# A nanobody against a GTP cyclohydrolase 1 type 2 homolog

The target was a GTP cyclohydrolase 1 type 2 homolog from Bacteroidales.

Target sequence: MKIKQIVSALERFAPLPLQDGFDNAGLQIGLTEAEATGALLCLDVTEAVLDEAIALGYNLVISHHPLIFKGYKSITGKDYVERCILKAIKNDIVIYSAHTNLDNAYGGVNYKIAEKIGLKNLQVLEPKENSLQDDLTQAGAGMVGELDEPETELEFLKRIKKTFEVGCVRHNRLTGREIQKVSLCGGAGAFLLPQAIRAGADVFITGEIKYHDYFGHEGDILMAEIGHYESEQYTKEIFYSIIRDLFPNFALQSSKINTNPIKYL

Starting nanobody, numbered sequentially rather than by an antibody scheme: EVQLQESGGGLVQAGGSLRLSCAASGSTSGFFQTGWYRQAPGKQREVVAVIFVLGFTNYVDSVKGRFTISRDNAKNTVYLQMNSLKPEDTAVYYCNVFFLLGEKDNEWGKGTLVTVSS

All structures and outcomes here were computed, and none has been checked at the bench.

## The CDR2 face and CDR3

The first candidate, V50T with F52L and D105N, was predicted to be about neutral for affinity. In CDR2, Thr50 gave up valine's contact with the target's Thr137 but hydrogen-bonded to its Tyr106. The smaller Leu52 kept only Tyr106 of phenylalanine's partners, losing Phe13 and Gly107, while CDR3 position 105 still just grazed the target's Arg12. Gains and losses may have cancelled, and the starting sequence remained the working design.

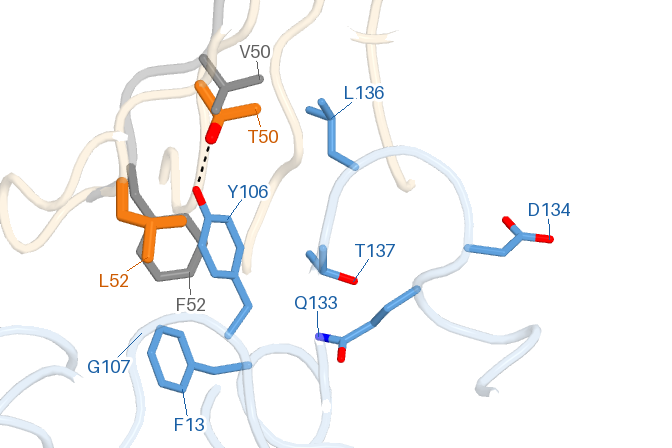
V50T and F52L near the target's Phe13, Tyr106 and Leu136, with old side chains gray, new ones orange and target residues blue. These views use one predicted model apiece and draw its polar contacts as dashes; only those that persist from model to model count as bonds in the text.

For Q33T, F99D and L100W, predicted binding was greatly weakened relative to the working design. Gln33 in CDR1 had rested on the target's Thr137. In CDR3, the Phe99 backbone had hydrogen-bonded to the target's Arg12, and Leu100 had lain against Arg12, Phe13 and Leu246. The candidate could not be placed reliably, so contacts offered no explanation, and it was dropped.

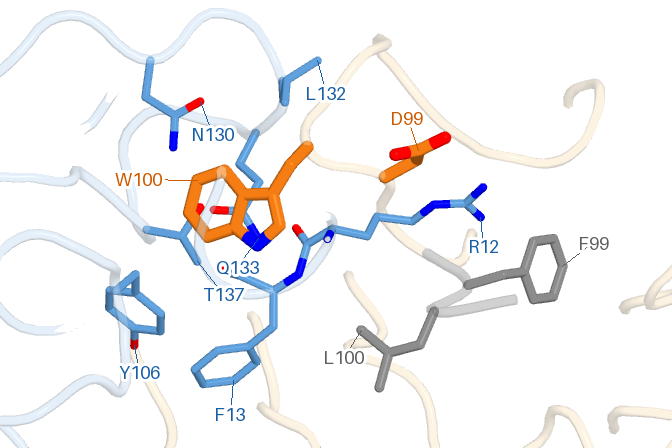
L100W and F99D laid onto the earlier design's pose, near the target's Arg12, Phe13 and Tyr106.

With F32L, F99W and G102P, the binder appeared to bind more tightly in the prediction. In CDR1, Phe32 had only brushed the target's Arg12, whereas Leu32 reached its Phe13, a natural partner for a hydrophobic side chain. Trp99 kept the backbone hydrogen bond to Arg12. Pro102, which has no amide hydrogen, traded glycine's backbone bond to that arginine for packing against it. The binder's Leu100 also moved toward the target's Ile242. The three replacements could not be credited separately, and all entered the working design.

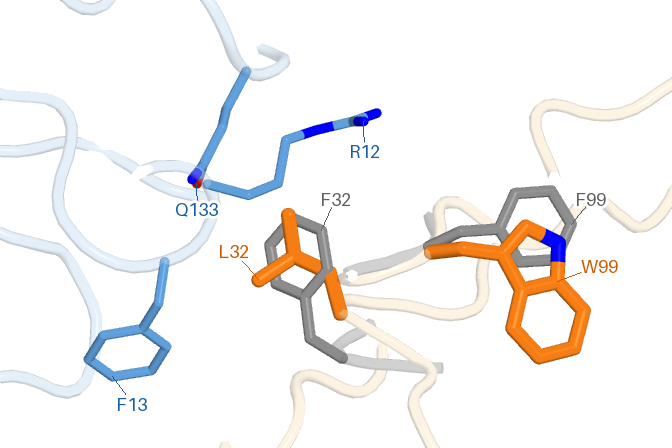
F32L and F99W beside the target's Arg12, Phe13 and Gln133.

In the F52W, N58L and L100Y variant, the modelled hold on the target was far weaker. Phe52 had touched the target's Phe13, Tyr106, Gly107 and Thr137, and Leu100 its Ala9 and Ile242. Asn58 in CDR2 had hydrogen-bonded to the backbone of the target's Leu136, which a leucine side chain cannot do. That loss or the bulkier rings might have been responsible, but no dependable pose emerged, and none was kept.

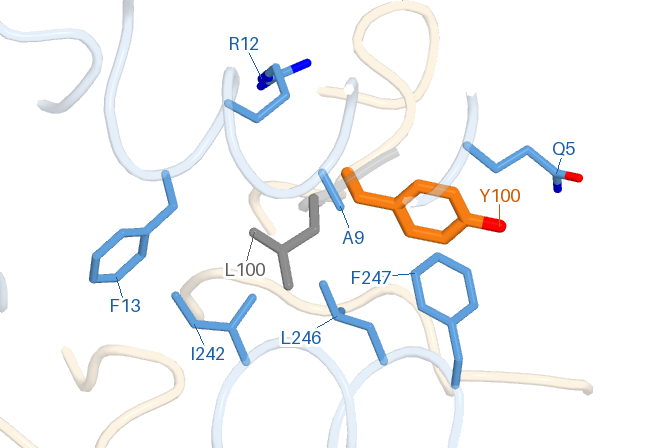
L100Y with the target's Ala9, Arg12, Phe13, Ile242 and Leu246.

## The loops facing the target's helices

The V53A and F56W variant was predicted to bind better. Both positions lie in CDR2. Ala53 kept valine's contact with the target's Phe13. Trp56 retained phenylalanine's partners on the target, Tyr106, Gly107 and Tyr111, and extended to Glu115 and Leu122, while the binder's Leu54 picked up the target's Ser241. The broad indole plausibly covered this meeting of loop and helix more fully, although the alanine may have helped too. Both were carried forward.

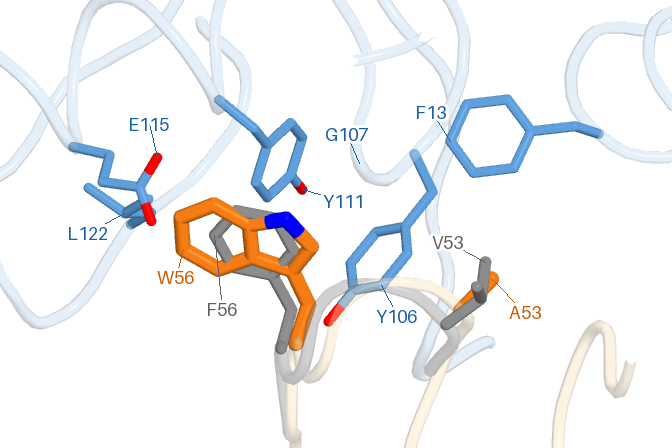
F56W and V53A with the target's Phe13, Tyr106, Tyr111, Glu115 and Leu122.

G30R, L54D and W99R came out far worse than the working design in computed binding. The Gly30 backbone in CDR1 had hydrogen-bonded to the target's Asp245, Leu54 had nestled among its Phe13, Ile238 and Ser241, and Trp99 had only skimmed its Arg12. Burying aspartate on a largely nonpolar patch would be costly, as might putting one arginine beside another. With no trustworthy pose these remained guesses, and the candidate was set aside.

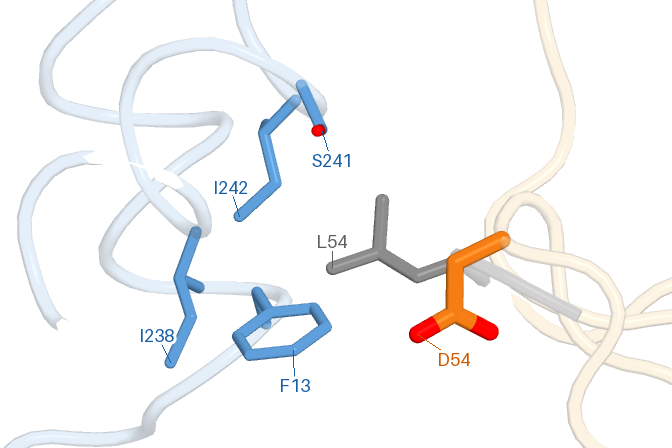
L54D laid onto the earlier design's pose, among the target's Phe13, Ile238, Ser241 and Ile242.

The S29W, L100I and P102A replacements sharply reduced predicted affinity. The nanobody settled differently: Ile100 left leucine's partners on the target, Ala9 and Phe13, for Leu18, Tyr106, Ser131 and Ala139. Ala102 lost proline's contact with the target's Arg12, and Trp29 in CDR1 found no lasting partner where serine had grazed Asp245. The binder's Leu32 and Phe52 also left the target's Phe13, suggesting that the new contacts were a poor exchange for that ring. The working design stood.

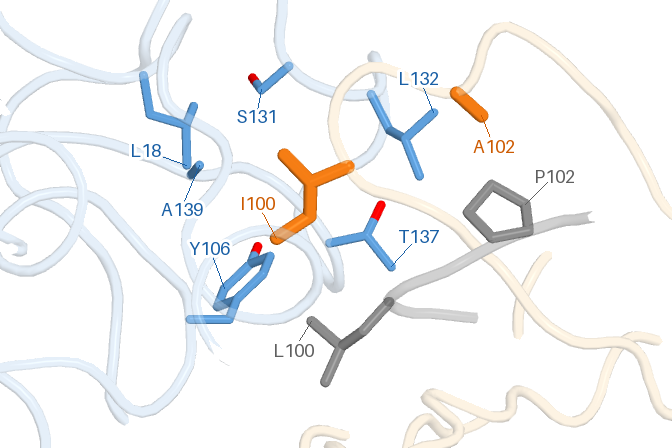
L100I and P102A, with the old binder laid onto the new pose, near the target's Leu18, Tyr106, Ser131 and Ala139.

For F31Y, F52L and L54P, the computed verdict was much weaker binding. Tyr31 in CDR1 lost even phenylalanine's faint contact with the target's Asp245. Leu52 still reached the target's Phe13 and Tyr106, but Pro54 no longer touched its Ile238, and the binder's Ala53 and Trp56 lost Phe13 and Tyr106, respectively. Since F52L had been tolerated in the first candidate, a proline distorting CDR2 was a reasonable suspect. Nothing was retained.

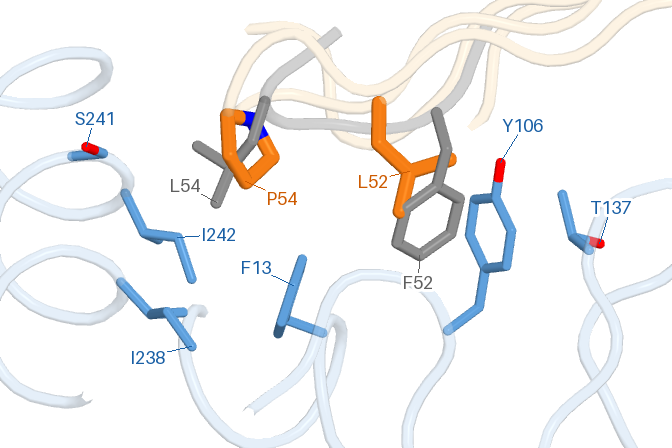
F52L and L54P with the target's Phe13, Tyr106, Ile238 and Ser241.

## In and around the CDR loops

With T34L alone, the binder was predicted to bind more tightly. Neither threonine nor leucine at this CDR1 position made a persistent contact with the target, so the contacts did not explain the gain. Leucine may have improved the nanobody's internal packing beneath its loops. It joined the working design.

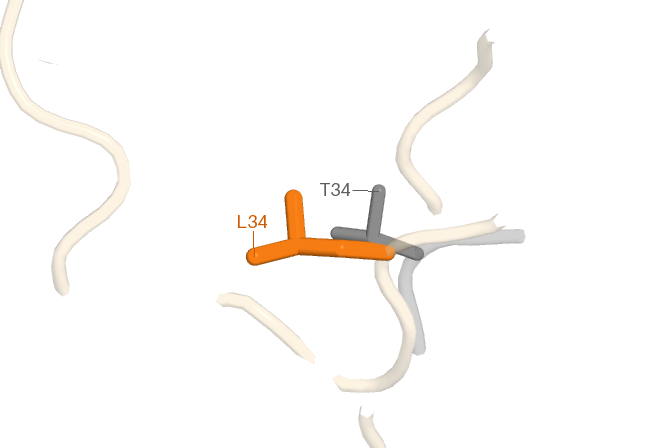
T34L, with no target residue close enough to be drawn.

In the A53S, F98Y and L100Y variant, the predicted hold was weaker. Ser53 still touched the target's Phe13. Tyr98 in CDR3 turned a glancing contact with the target's Arg12 into packing and a hydrogen bond, and Tyr100 added its Leu246 to Ala9, Phe13 and Ile242. The binder's Leu101, however, lost the target's Gln5. Bringing hydroxyls into nonpolar surroundings may have cost more than the added contacts returned, and the candidate was discarded.

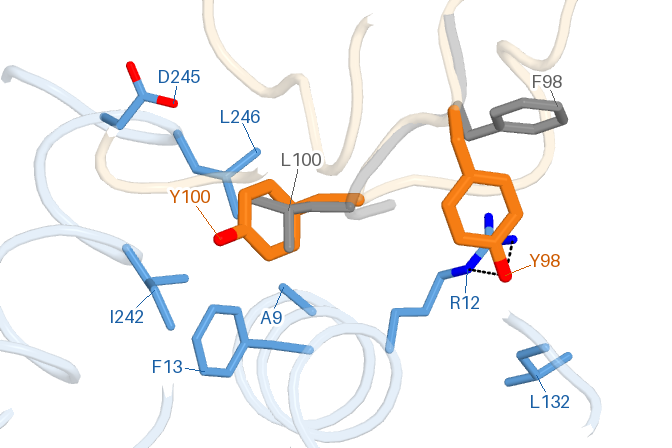
L100Y and F98Y with the target's Ala9, Arg12, Phe13, Ile242 and Leu246.

The E103D variant was expected to bind about equally well. Neither acid at this CDR3 position engaged the target consistently, so shortening the side chain while keeping its charge presumably mattered little. The working design kept Glu103.

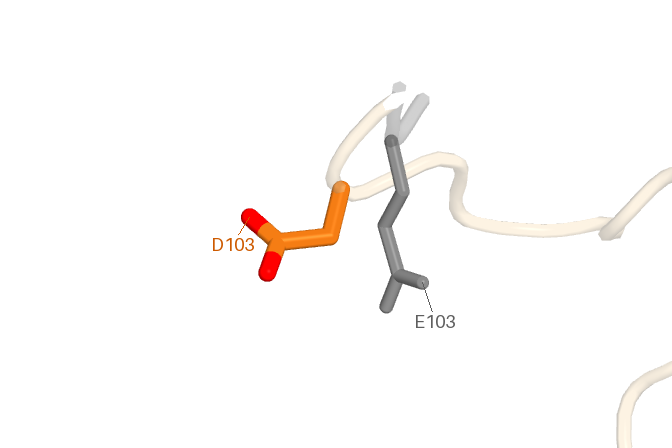
E103D, with no target residue near enough to appear.

G30K with F52K fell far below the working design in predicted binding. Lys30 touched the target's Leu246 but lost glycine's backbone hydrogen bond to Asp245. Lys52 lay along the target's Phe13 and Tyr106 and hydrogen-bonded to their backbones, while giving up Thr137. A new salt bridge from the binder's Asp105 to the target's Arg12 did not rescue the candidate. A flexible, charged chain was perhaps a poor substitute for a ring between two aromatics, and neither lysine was kept.

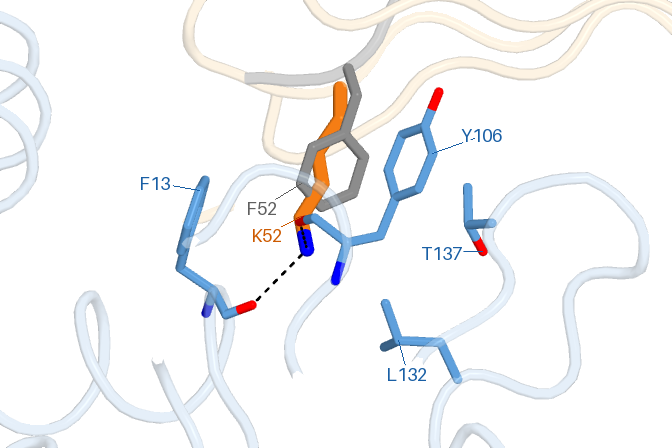
F52K with the target's Phe13, Tyr106, Leu132 and Thr137.

The F52K and L54V replacements reduced predicted affinity. This time Lys52 kept only the target's Tyr106, losing Phe13 and Thr137. The shorter Val54 stayed on the target's Phe13 but exchanged Ile238 and Ser241 for Gly107 and Ile242, and the binder's Trp56 lost Gly107. A second setback with Lys52 cast suspicion on it, though it was never tried alone. The working design was unchanged.

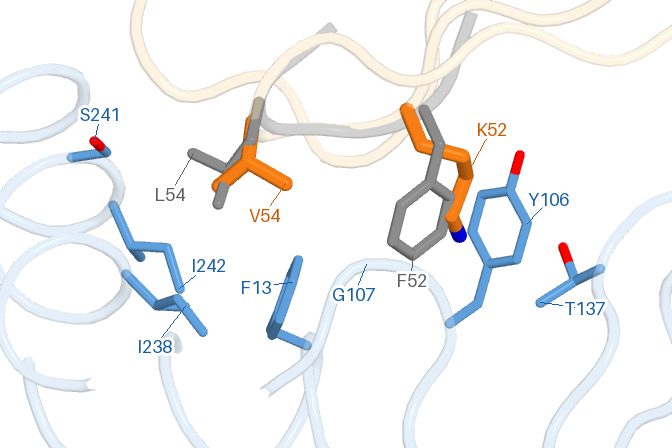
L54V and F52K with the target's Phe13, Tyr106, Gly107, Ile238 and Ile242.

## Along the target's Asp134–Thr137 loop

For Q33Y and V50W, modelled binding was greatly weakened. Gln33 had by now been hydrogen-bonding to the target's Asp134, and Tyr33 made no stable contact in its place. Trp50 kept valine's contact with the target's Leu136 and added Thr137, which the binder's Phe52 lost. The indole may merely have displaced a neighbour while a useful polar bond disappeared. Both were left behind.

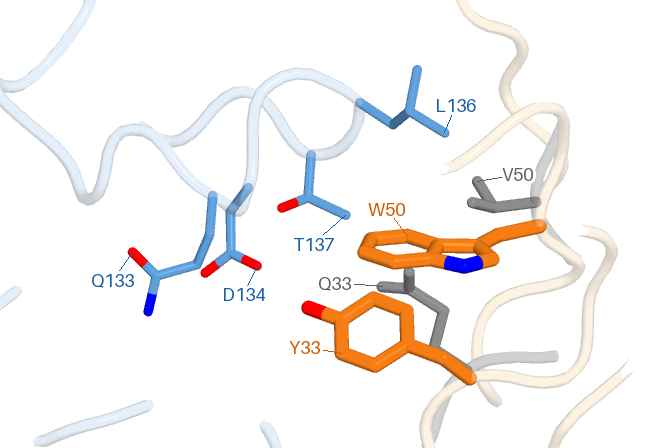
V50W and Q33Y beside the target's Asp134, Leu136 and Thr137.

With L32W and N58H, the binder was computed to bind far less tightly. Trp32 added the target's Tyr106 to Phe13, but the binder's Phe52 and Ala53 lost Phe13, as though crowded out. His58 touched the target's Gln138 instead of hydrogen-bonding to the Leu136 backbone, and the binder's Gly30 lost its bond to Asp245. Extra CDR3 contacts with the target's Arg12 evidently did not compensate, and the pair was dropped.

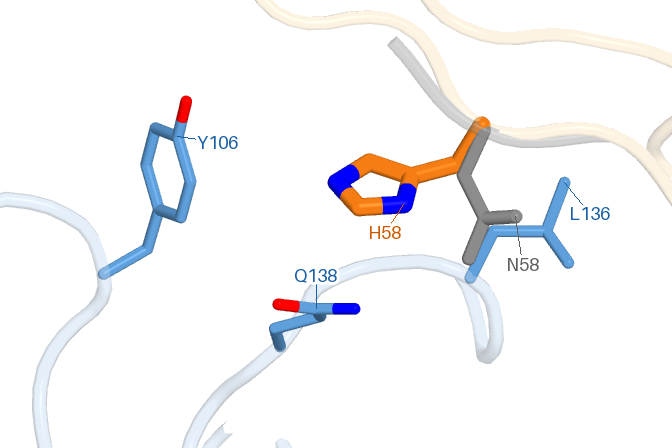
N58H, with the old binder laid onto the new pose, near the target's Tyr106, Leu136 and Gln138.

In the Q33R and L54A variant, the predicted hold was much weaker. Arg33 swapped the hydrogen bond to the target's Asp134 for a salt bridge with Asp135. Ala54 kept none of leucine's contacts with the target's Phe13, Ile238 and Ser241, and the binder's Phe52 and Ala53 also came off Phe13. Lost hydrophobic packing probably outweighed the new charge pair, and the working design stayed as it was.

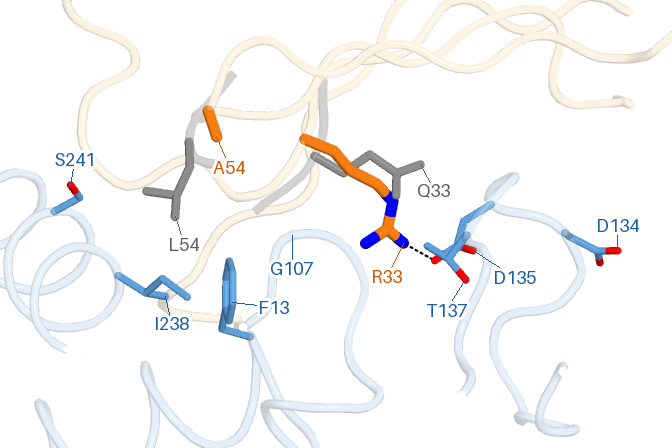
Q33R and L54A with the target's Phe13, Asp134, Asp135, Ile238 and Ser241.

The F52Y, N58Q and L101F variant was predicted to bind far worse. Phe52 had spanned the target's Phe13, Tyr106 and Thr137, Asn58 had held its Leu136 backbone, and Leu101 in CDR3 had lain against its Gln5, Leu246 and Phe247. Each replacement was larger, which might have spoiled a close fit, but the pose was too uncertain to tell. None was adopted.

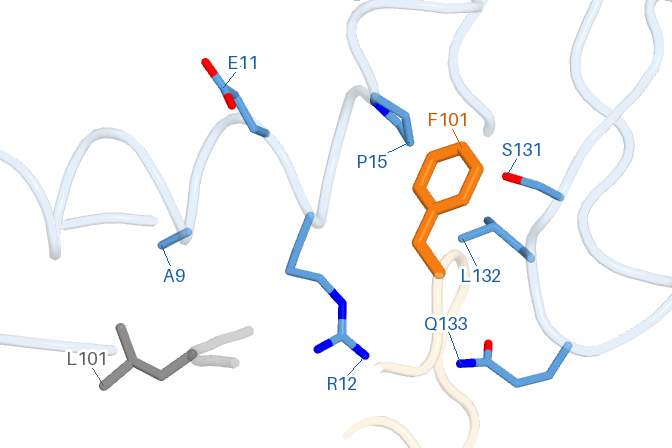
L101F laid onto the earlier design's pose, near the target's Ala9, Glu11, Arg12 and Pro15.

## What the target wants

The best design carried F32L, T34L, V53A, F56W, F99W and G102P. It was predicted to bind far better than the start, with a confidently modelled interface.

Final sequence: EVQLQESGGGLVQAGGSLRLSCAASGSTSGFLQLGWYRQAPGKQREVVAVIFALGWTNYVDSVKGRFTISRDNAKNTVYLQMNSLKPEDTAVYYCNVFWLLPEKDNEWGKGTLVTVSS

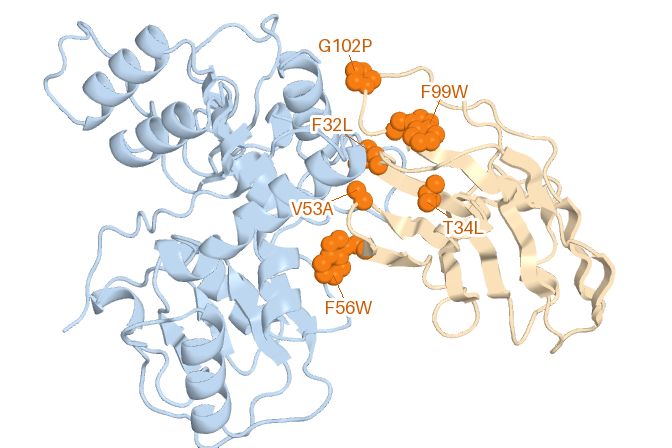
The whole final complex, with the target pale blue, the binder pale orange and side chains that differ from the start as orange spheres.

The predictions favored a hydrophobic collar around the target's Phe13, formed by the binder's Leu32, Phe52, Ala53, Leu54 and Leu100. Leucines at 54, 100 and 101 also covered the target's helical surface at Ile238, Ile242 and Leu246, respectively. A broad aromatic at binder position 56 suited the target's patch from Tyr106 to Leu122, and a small hydrophobic residue at 50 sufficed for Leu136. Leu34 helped without any steady contact.

Around this core, the favored design made hydrogen bonds to the target from the Gly30 backbone to Asp245, from Gln33 to Asp134, from Asn58 to the Leu136 backbone and from the Trp99 backbone to Arg12.

The predictions argued against charge at binder positions 52 and 54, shrinking Leu54, replacing Gly30, Gln33 or Asn58, and larger rings at 32, 50, 52, 100 or 101. These warnings all came from combined replacements, so each is tentative. Added salt bridges did not rescue candidates that had lost packing or hydrogen bonds elsewhere.